A binder for this bacterial ArsR-family transcriptional regulator has to fit a mixed, largely helical surface. Histidines and an arginine, which call for well-placed polar partners, lie beside prolines, alanines and leucines, which offer mostly nonpolar contact.

The target sequence is: MTEQSSSYLLADLERLQRAADILKTVAHPARLAIINFLEAGEQAVAQICKALGAPQPSISHHLGLMKAKGILSSRRNGSQVFYAVANKNVIEVIHCVRMHGQDSESCTAGSAPE

The starting binder is a nanobody: QVQLVESGGGSVQPGGSLRLSCVVSGYTSSVYEIGWFRQVPGKGLEWVSGIDLIEDATYYADSVKGRFTISQDNAKNTVYLQMNSLKPEDTAMYYCAAILLYGLPPLRYDYWGKGTQVTVSS

The predicted pose of the binder on its target:
Amino acid sequence: MTEQSSSYLLADLERLQRAADILKTVAHPARLAIINFLEAGEQAVAQICKALGAPQPSISHHLGLMKAKGILSSRRNGSQVFYAVANKNVIEVIHCVRMHGQDSESCTAGSAPE
Amino acid sequence: QVQLVESGGGSVQPGGSLRLSCVVSGYTSSVYEIGWFRQVPGKGLEWVSGIDLIEDATYYADSVKGRFTISQDNAKNTVYLQMNSLKPEDTAMYYCAAILLYGLPPLRYDYWGKGTQVTVSS
């Protein structure tokens, strides 16, 4: 393989690996719920915990993991930490998965169940 | 329906140990997280510990970290809370509770056991 051809192959594998990492990370109900809540905008950790009804240690674990993978970003404002979706393509992927996962025999033409 | 049944409560002296069990039945594949809560009569619920059943991640309140250990046995659909170095302030009714994959947003503990009493006194 030429040096240029080898460089293209490595770049393609790296992109596929990053995509696989992102998909693995978002394939968790708590992480999907967090991303869904953050779709409309940035939120403080306390607000995420309150809205989702889950203890802060559990929520903070998922937020940290998603930040480490580049899915979310954070900023500090005083004693509060705010999280936002950094990779907006994740929102589109999740919407696509949610639409197919909502299919039922009574809702094949739409998303309304029973 | 998901059903939760706690057991293993009782009376112990300070410094003692107890192991609580939470047996989960019904649509067990829909349960994603189990938490332990405790309540002293006349006071609010206090979250104690939780376990993410998908990834085996465990979480603890600061008041019990280092003394309590949560674990699961998937073959028995059971979650355990090993409570060591018990103190009088650990005296409470202990409940296990579940978050379901199909629960309404937000992610809340929607299903609760009836509780098991833990009493720590000399």
């Amino acid at each position: 393989m030429t040096e240029q051809s080898s460089s293209y192959l490595l770049a393609d594998l790296e992109r596929l690996q990053r995509a696989a990492d992102i998909l693995k990370t978002v394939a968790h109900p708590a992480r999907l719920a967090i991303i869904n809540f953050l779709e409309a905008g940035e939120q403080a950790v306390a607000q995420i915990c309150k809205a989702l009804g889950a203890p802060q240690p559990s929520i903070s674990h998922h937020l940290g993991l998603m930040k480490a993978k580049g899915i979310l970003s954070s900023r500090r404002n005083g004693s509060q930490v705010f999280y936002a979706v950094a990779n907006k393509n994740v929102i589109e992927v999740i919407h696509c998965v949610r639409m197919h996962g909502q299919d039922s025999e009574s809702c094949t033409a739409g998303s309304a169940p029973e | 329906q998901v059903q939760l049944v706690e057991s293993g409560g009782g009376s112990v002296q300070p410094g003692g140990s107890l192991r609580l069990s939470c047996v989960v039945s019904g649509y067990t594949s829909s349960v994603y997280e189990i938490g332990w809560f405790r309540q002293v009569p006349g006071k609010g619920l206090e979250w104690v510990s939780g376990i993410d059943l998908i990834e085996d991640a465990t979480y603890y309140a600061d008041s019990v970290k280092g003394r309590f250990t949560i674990s699961q046995d998937n073959a028995k659909n059971t979650v355990y809370l090993q409570m060591n170095s018990l103190k009088p302030e650990d005296t409470a009714m202990y409940y296990c509770a579940a978050i379901l994959l199909y629960g309404l947003p937000p992610l809340r503990y929607d299903y609760w056991g009836k509780g098991t009493q833990v009493t720590v006194s000399s």

All structures and binding effects here are model predictions, and experiments might show otherwise. Residues are numbered sequentially along each chain, not by an antibody scheme. Substitutions are always in the binder, and the residues they touch are the target's. Each variant is built on and compared with the parent sequence, the best design so far.

Should we expect proline 106 to leucine and leucine 107 to isoleucine to boost binding? In the binder's CDR3 loop, Pro106 rests on Leu52, while Leu107 contacts Ala30, Ala33 and Leu52 and shares a backbone hydrogen bond with Leu52. No, expect about the same binding, so the parent stays. Leu106 finds no lasting contact, and Ile107 loses the hydrogen bond but keeps the packing, which may be enough on this nonpolar patch.

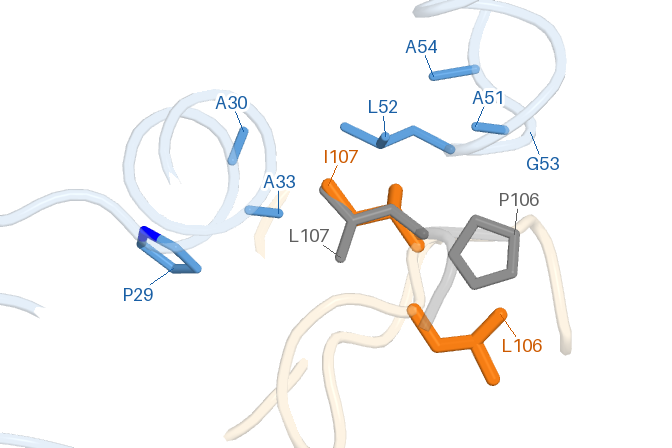
Substitutions at 106 and 107 near Ala30, Ala33 and Leu52, with old side chains gray, new ones orange and target residues blue. These views use one predicted model apiece and draw its polar contacts as dashes; the text goes by what most predictions agree on, which may be fewer bonds.

Do glutamate 33 to methionine, glutamate 55 to leucine, tyrosine 59 to phenylalanine and tyrosine 109 to leucine make a better or a worse binder? Glu33 grazes Ser58, and Tyr109 lies on Pro55. In CDR2, Glu55 touches His28 and forms a salt bridge with Arg31, while Tyr59 covers Pro57, Ser58 and His61. A worse binder is predicted, with no reliable placement on the target. Leucine cannot form the salt bridge, one possible cause among several.

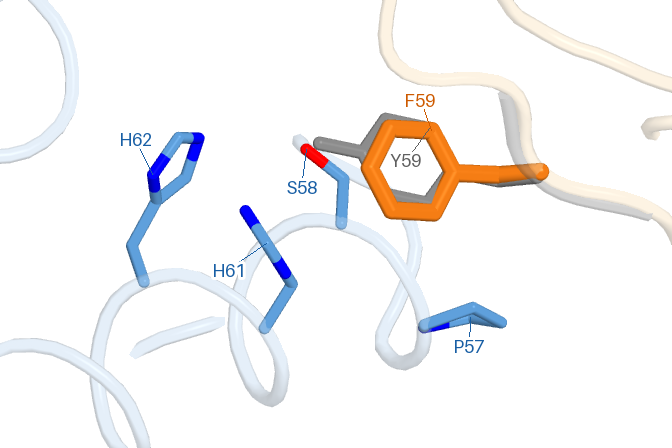
Tyrosine 59 to phenylalanine, overlaid on the parent's pose near Pro57, Ser58 and His61.

Is binding worse after isoleucine 54 to valine, glutamate 55 to serine, tyrosine 59 to histidine and arginine 108 to lysine? Ile54 sits against His28 and Pro29, Glu55 pairs with Arg31, Tyr59 spans Pro57 to His61, and Arg108 brushes Leu52. Yes, it is predicted to be worse, and the binding arrangement is uncertain. Smaller CDR2 side chains and the missing charge may both contribute.

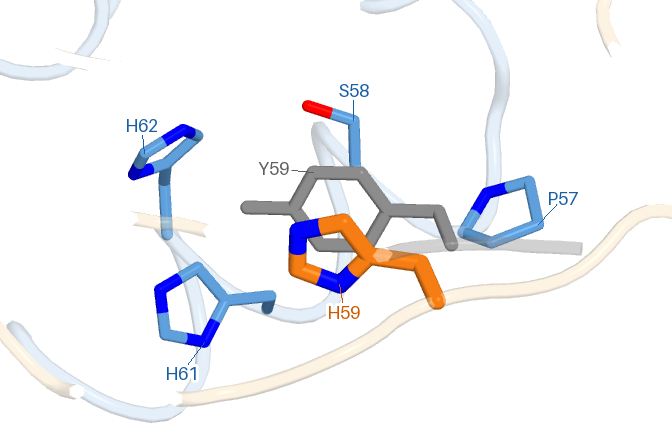
Tyrosine 59 to histidine beside Pro57, Ser58 and His61.

Should we expect a boost from alanine 57 to glycine, tyrosine 59 to arginine and arginine 108 to histidine? Ala57 and Arg108 only skim His61 and Leu52 respectively, so Tyr59, against Pro57, Ser58 and His61, has the most contact of the three. No, expect a decline, without a dependable pose. A flexible, charged arginine may be a poor replacement for a flat ring here.

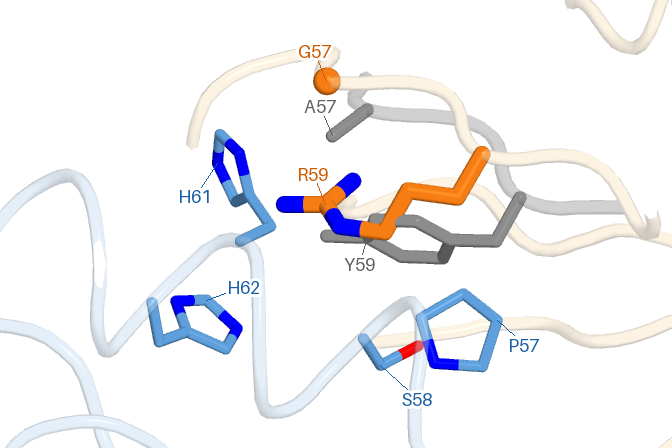
Tyrosine 59 to arginine and alanine 57 to glycine near Pro57, Ser58 and His61.

Do glutamate 55 to aspartate and proline 105 to glycine help or hurt? Glu55 meets His28 and Arg31, while Pro105 has no lasting contact. A much better binder is predicted, and it becomes the parent. Asp55 keeps the Arg31 salt bridge and hydrogen-bonds to His61, while Gly105 grazes Ala33 and Leu52. Elsewhere, the binder's Asp52 gains a hydrogen bond to His62, and its Leu104 reaches Ile94 and Val97. The shorter acid may fit the histidines better, and glycine may let CDR3 settle, but their shares cannot be separated.

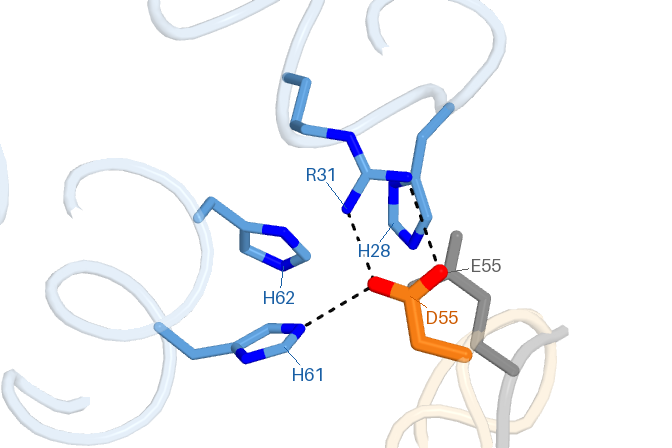
Glutamate 55 to aspartate among His28, Arg31, His61 and His62.

Does the binder fare worse with tyrosine 32 to phenylalanine, aspartate 52 to glutamate, leucine 101 to isoleucine and leucine 104 to lysine? Tyr32, in CDR1, covers His28, Pro29 and Ala30, and Asp52 hydrogen-bonds to His28 and His62. Leu101 touches Pro29, and Leu104 nestles against Leu32, Asn36, Ile94 and Val97. Yes, predicted binding is far worse, with no trustworthy pose. Lysine brings charge to a mostly nonpolar patch, and the longer acid may overshoot the histidines.

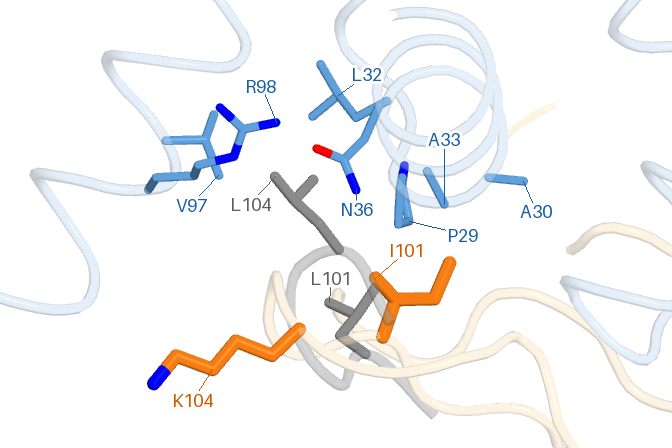
Leucine 104 to lysine and leucine 101 to isoleucine, overlaid on the parent's pose near Pro29, Leu32 and Val97.

Should we expect leucine 101 to proline, glycine 103 to phenylalanine and leucine 104 to phenylalanine to strengthen binding? Leu101 touches Pro29, Gly103 has no regular partner, and Leu104 occupies the patch around Leu32 and Ile94. Yes, the model predicts a boost, and all three are carried forward. Pro101 keeps Pro29, Phe103 meets Val97, and Phe104 adds Arg98 to leucine's contacts. Broader nonpolar coverage is a plausible reason.

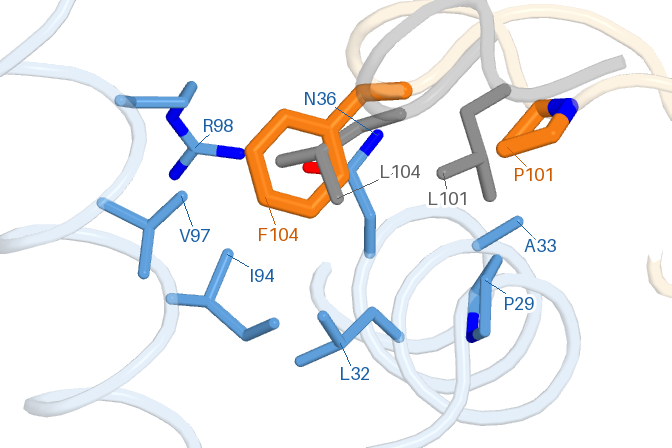
Leucine 104 to phenylalanine and leucine 101 to proline near Pro29, Leu32, Ile94, Val97 and Arg98.

Is the binder better or worse with isoleucine 34 to methionine, isoleucine 99 to serine, leucine 100 to alanine and aspartate 110 to threonine? None of these residues touches the target consistently. It is predicted to be better and becomes the parent. The new residues also stay off the target, so the effect is presumably indirect, perhaps through loop shape. The binder's Ile54 now contacts Pro29, Leu107 reaches Ala54, and Arg108 makes a backbone hydrogen bond with Leu52, while Pro101 leaves Pro29.

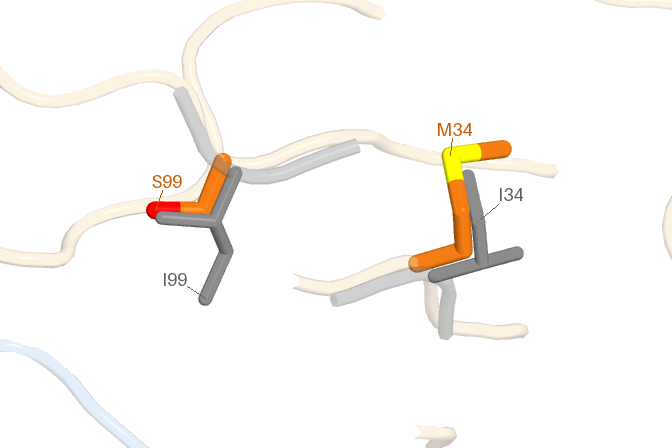
Isoleucine 34 to methionine and isoleucine 99 to serine, with no target residue close enough to draw.

Is binding worse after glutamate 33 to threonine, phenylalanine 103 to tyrosine, phenylalanine 104 to tryptophan and leucine 107 to phenylalanine? Glu33 now hydrogen-bonds to Ser58, and Phe103 no longer has a stable contact. Phe104 lies between Leu32 and Arg98, and Leu107 against Ala30, Ala33, Leu52 and Ala54. Yes, it is predicted to be far worse. Thr33 loses Ser58, and Tyr103 only skims the surface. Trp104 retains just Val97 and Arg98, Phe107 just Ala30 and Ala54, and the backbone bonds to Leu52 disappear. The larger rings may keep CDR3 from seating.

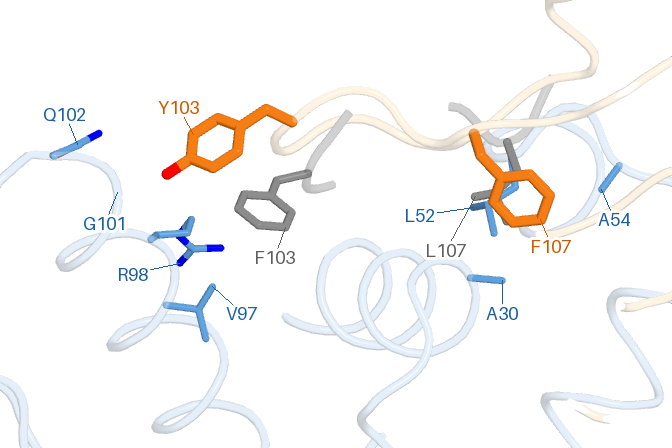
Leucine 107 to phenylalanine and phenylalanine 103 to tyrosine near Ala30, Leu52, Ala54 and Val97.

Should we expect a gain from tyrosine 32 to histidine and tyrosine 59 to valine? Tyr32 covers His28, Pro29 and Ala30, and Tyr59 covers Pro57, Ser58 and His61. No, expect a steep decline. The binder shifts, leaving His32 without a firm contact and Val59 on Gly64, Leu65 and Ala68. One or both tyrosines probably help hold its orientation.

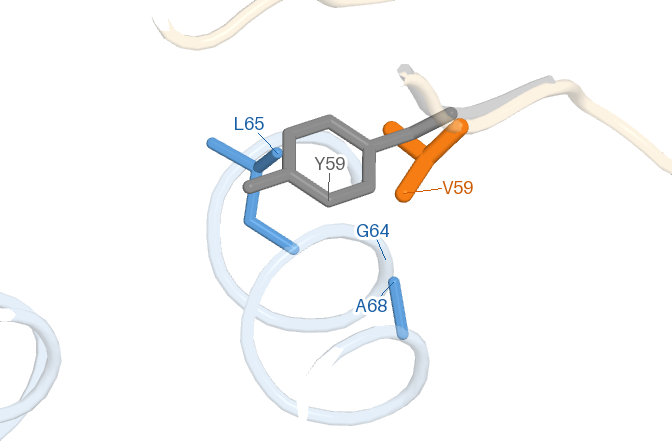
Tyrosine 59 to valine near Gly64, Leu65 and Ala68, with the parent overlaid on the variant's pose.

Do tyrosine 32 to asparagine, phenylalanine 104 to tyrosine and leucine 107 to glutamine improve or weaken the binder? The old residues pack around Pro29, Ile94 and Leu52 respectively. A far weaker binder is predicted. Asn32 just brushes Ala30, while Tyr104 and Gln107 have no persistent contacts. These largely nonpolar surfaces probably cannot repay the cost of stripping water from polar groups.

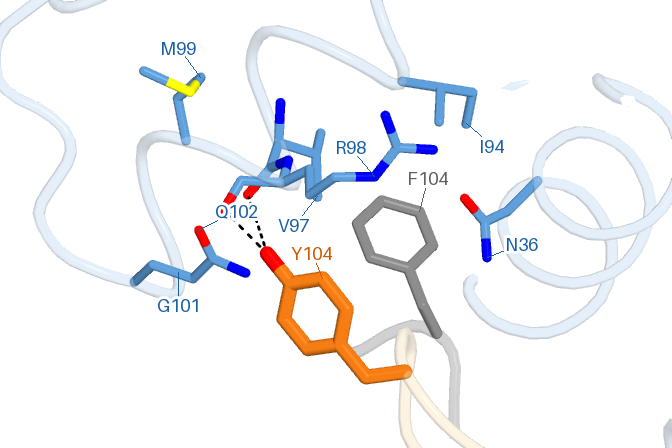
Phenylalanine 104 to tyrosine near Asn36, Ile94, Val97 and Arg98.

Does binding suffer with tyrosine 32 to arginine, isoleucine 54 to glutamate, tyrosine 59 to glutamine and leucine 107 to valine? Tyr32 and Ile54 share His28 and Pro29, Tyr59 lies by Pro57, and Leu107 by Ala30 and Leu52. Yes, it is predicted to suffer greatly, and no clear pose emerges. Surrounding Pro29 with charges while trimming the packing elsewhere could explain this.

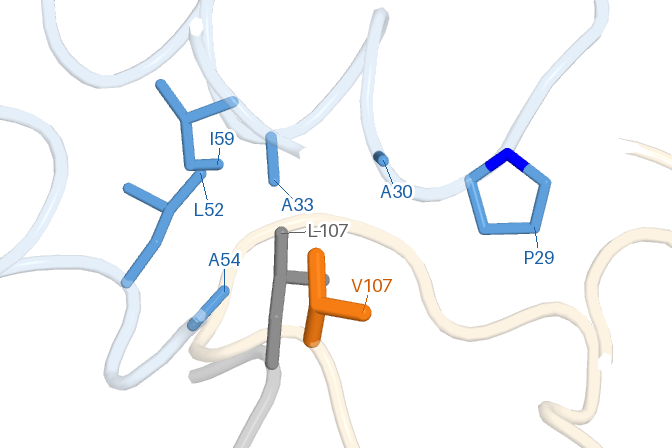
Leucine 107 to valine near Ala30, Ala33, Leu52 and Ala54.

Should we expect aspartate 55 to threonine, phenylalanine 104 to valine and glycine 105 to aspartate to boost binding? Asp55 engages Arg31 and His61, Phe104 covers the Ile94 patch, and Gly105 grazes Ala33. No, expect a large drop, with the placement unresolved. Threonine cannot form the salt bridge, valine has less reach, and aspartate may crowd the loop.

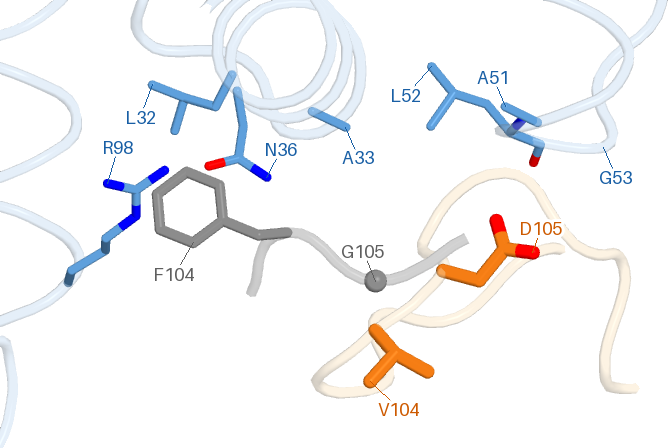
Phenylalanine 104 to valine and glycine 105 to aspartate, overlaid on the parent's pose near Leu32, Ala33 and Asn36.

Do aspartate 52 to leucine, tyrosine 59 to tryptophan, phenylalanine 103 to isoleucine and leucine 107 to arginine give a better or a worse binder? Asp52 bonds to His28 and His62, Tyr59 rests by Pro57, Phe103 has no regular partner, and Leu107 packs around Leu52. The prediction is a far worse binder with no credible pose. Leucine among histidines and arginine among alanines both look chemically mismatched.

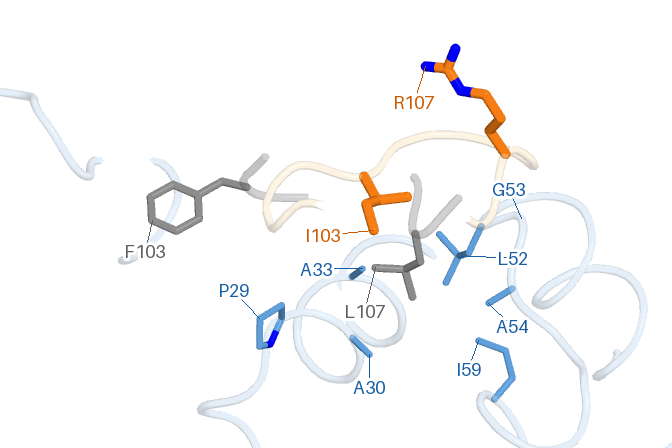
Leucine 107 to arginine and phenylalanine 103 to isoleucine, overlaid on the parent's pose near Ala30, Ala33 and Leu52.

Is the binder worse after tyrosine 32 to alanine, alanine 57 to proline, tyrosine 59 to glutamine and phenylalanine 103 to leucine? The tyrosines cover the Pro29 and Pro57 surfaces, Ala57 packs against His61, and Phe103 makes no lasting contact. Yes, predicted binding falls sharply, and the pose is uncertain. Losing both tyrosine rings is a likely cause, though proline could also distort CDR2.

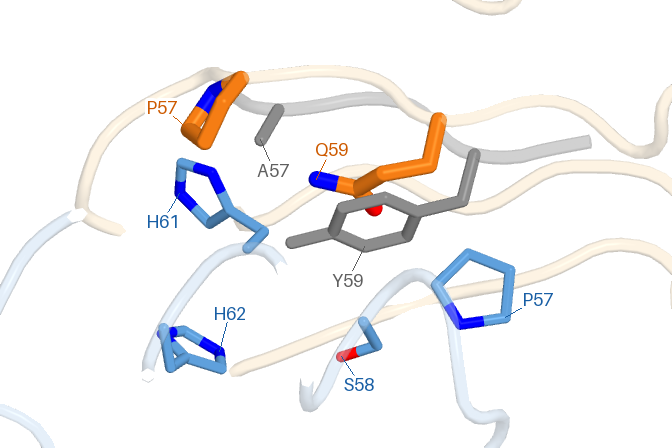
Tyrosine 59 to glutamine and alanine 57 to proline near Pro57, Ser58 and His61.

Should we expect a boost from phenylalanine 104 to isoleucine, leucine 107 to phenylalanine and tyrosine 109 to tryptophan? The old residues sit on the Ile94 patch, the Leu52 patch and Pro55 respectively. No, expect a large decline. Ile104 loses its hold, Trp109 only grazes Gly53, and the binder's Arg108 loses its backbone bond. Phe107 still packs and hydrogen-bonds with Leu52 here, so the trouble may lie more at 104 and 109.

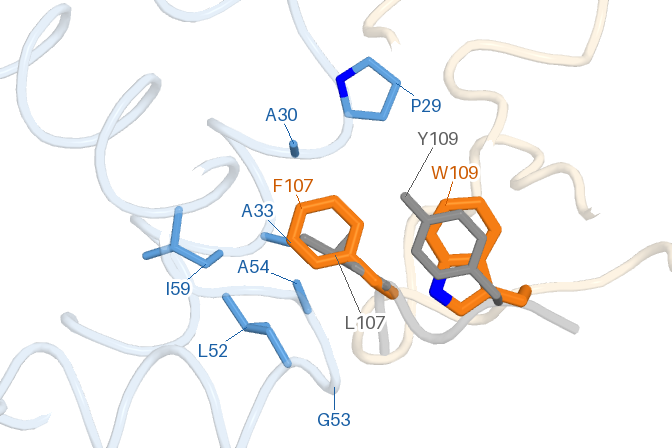
Leucine 107 to phenylalanine and tyrosine 109 to tryptophan near Ala30, Leu52, Gly53 and Ile59.

The best design overall adds Met34, Ser99, Ala100 and Thr110 to the earlier Asp55, Gly105, Pro101, Phe103 and Phe104. It is predicted to bind far better than the start, with a confidently modelled interface.

Its sequence is: QVQLVESGGGSVQPGGSLRLSCVVSGYTSSVYEMGWFRQVPGKGLEWVSGIDLIDDATYYADSVKGRFTISQDNAKNTVYLQMNSLKPEDTAMYYCAASAPYFFGPLRYTYWGKGTQVTVSS

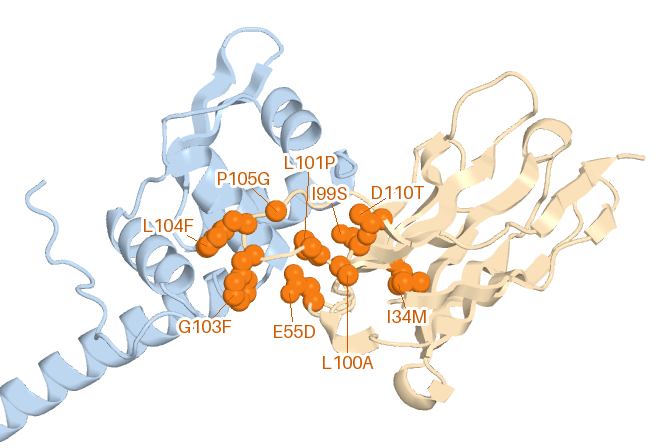
The final complex, with the target pale blue, the binder pale orange and side chains that differ from the start as orange spheres.

For this target, the predictions favor short acids at binder positions 52 and 55, facing His28, Arg31, His61 and His62. They favor tyrosines at 32 and 59 over the target's Pro29 and Pro57, supported by the binder's Ile54, with its Trp47 and Tyr109 on Pro55. In CDR3, they favor phenylalanine at 104 against Leu32, Ile94 and Val97, glycine at 105, and leucine at 107, with the backbone of 107 and 108 bonded to the target's Leu52. Positions away from the interface are also worth exploring.

The predictions argue against removing the acids, replacing the tyrosines at 32 and 59, putting polar or charged groups at 104 or 107, or using tryptophan, valine or isoleucine at 104. Since every variant changed several residues, these preferences rest on combinations, and no single substitution's effect is established.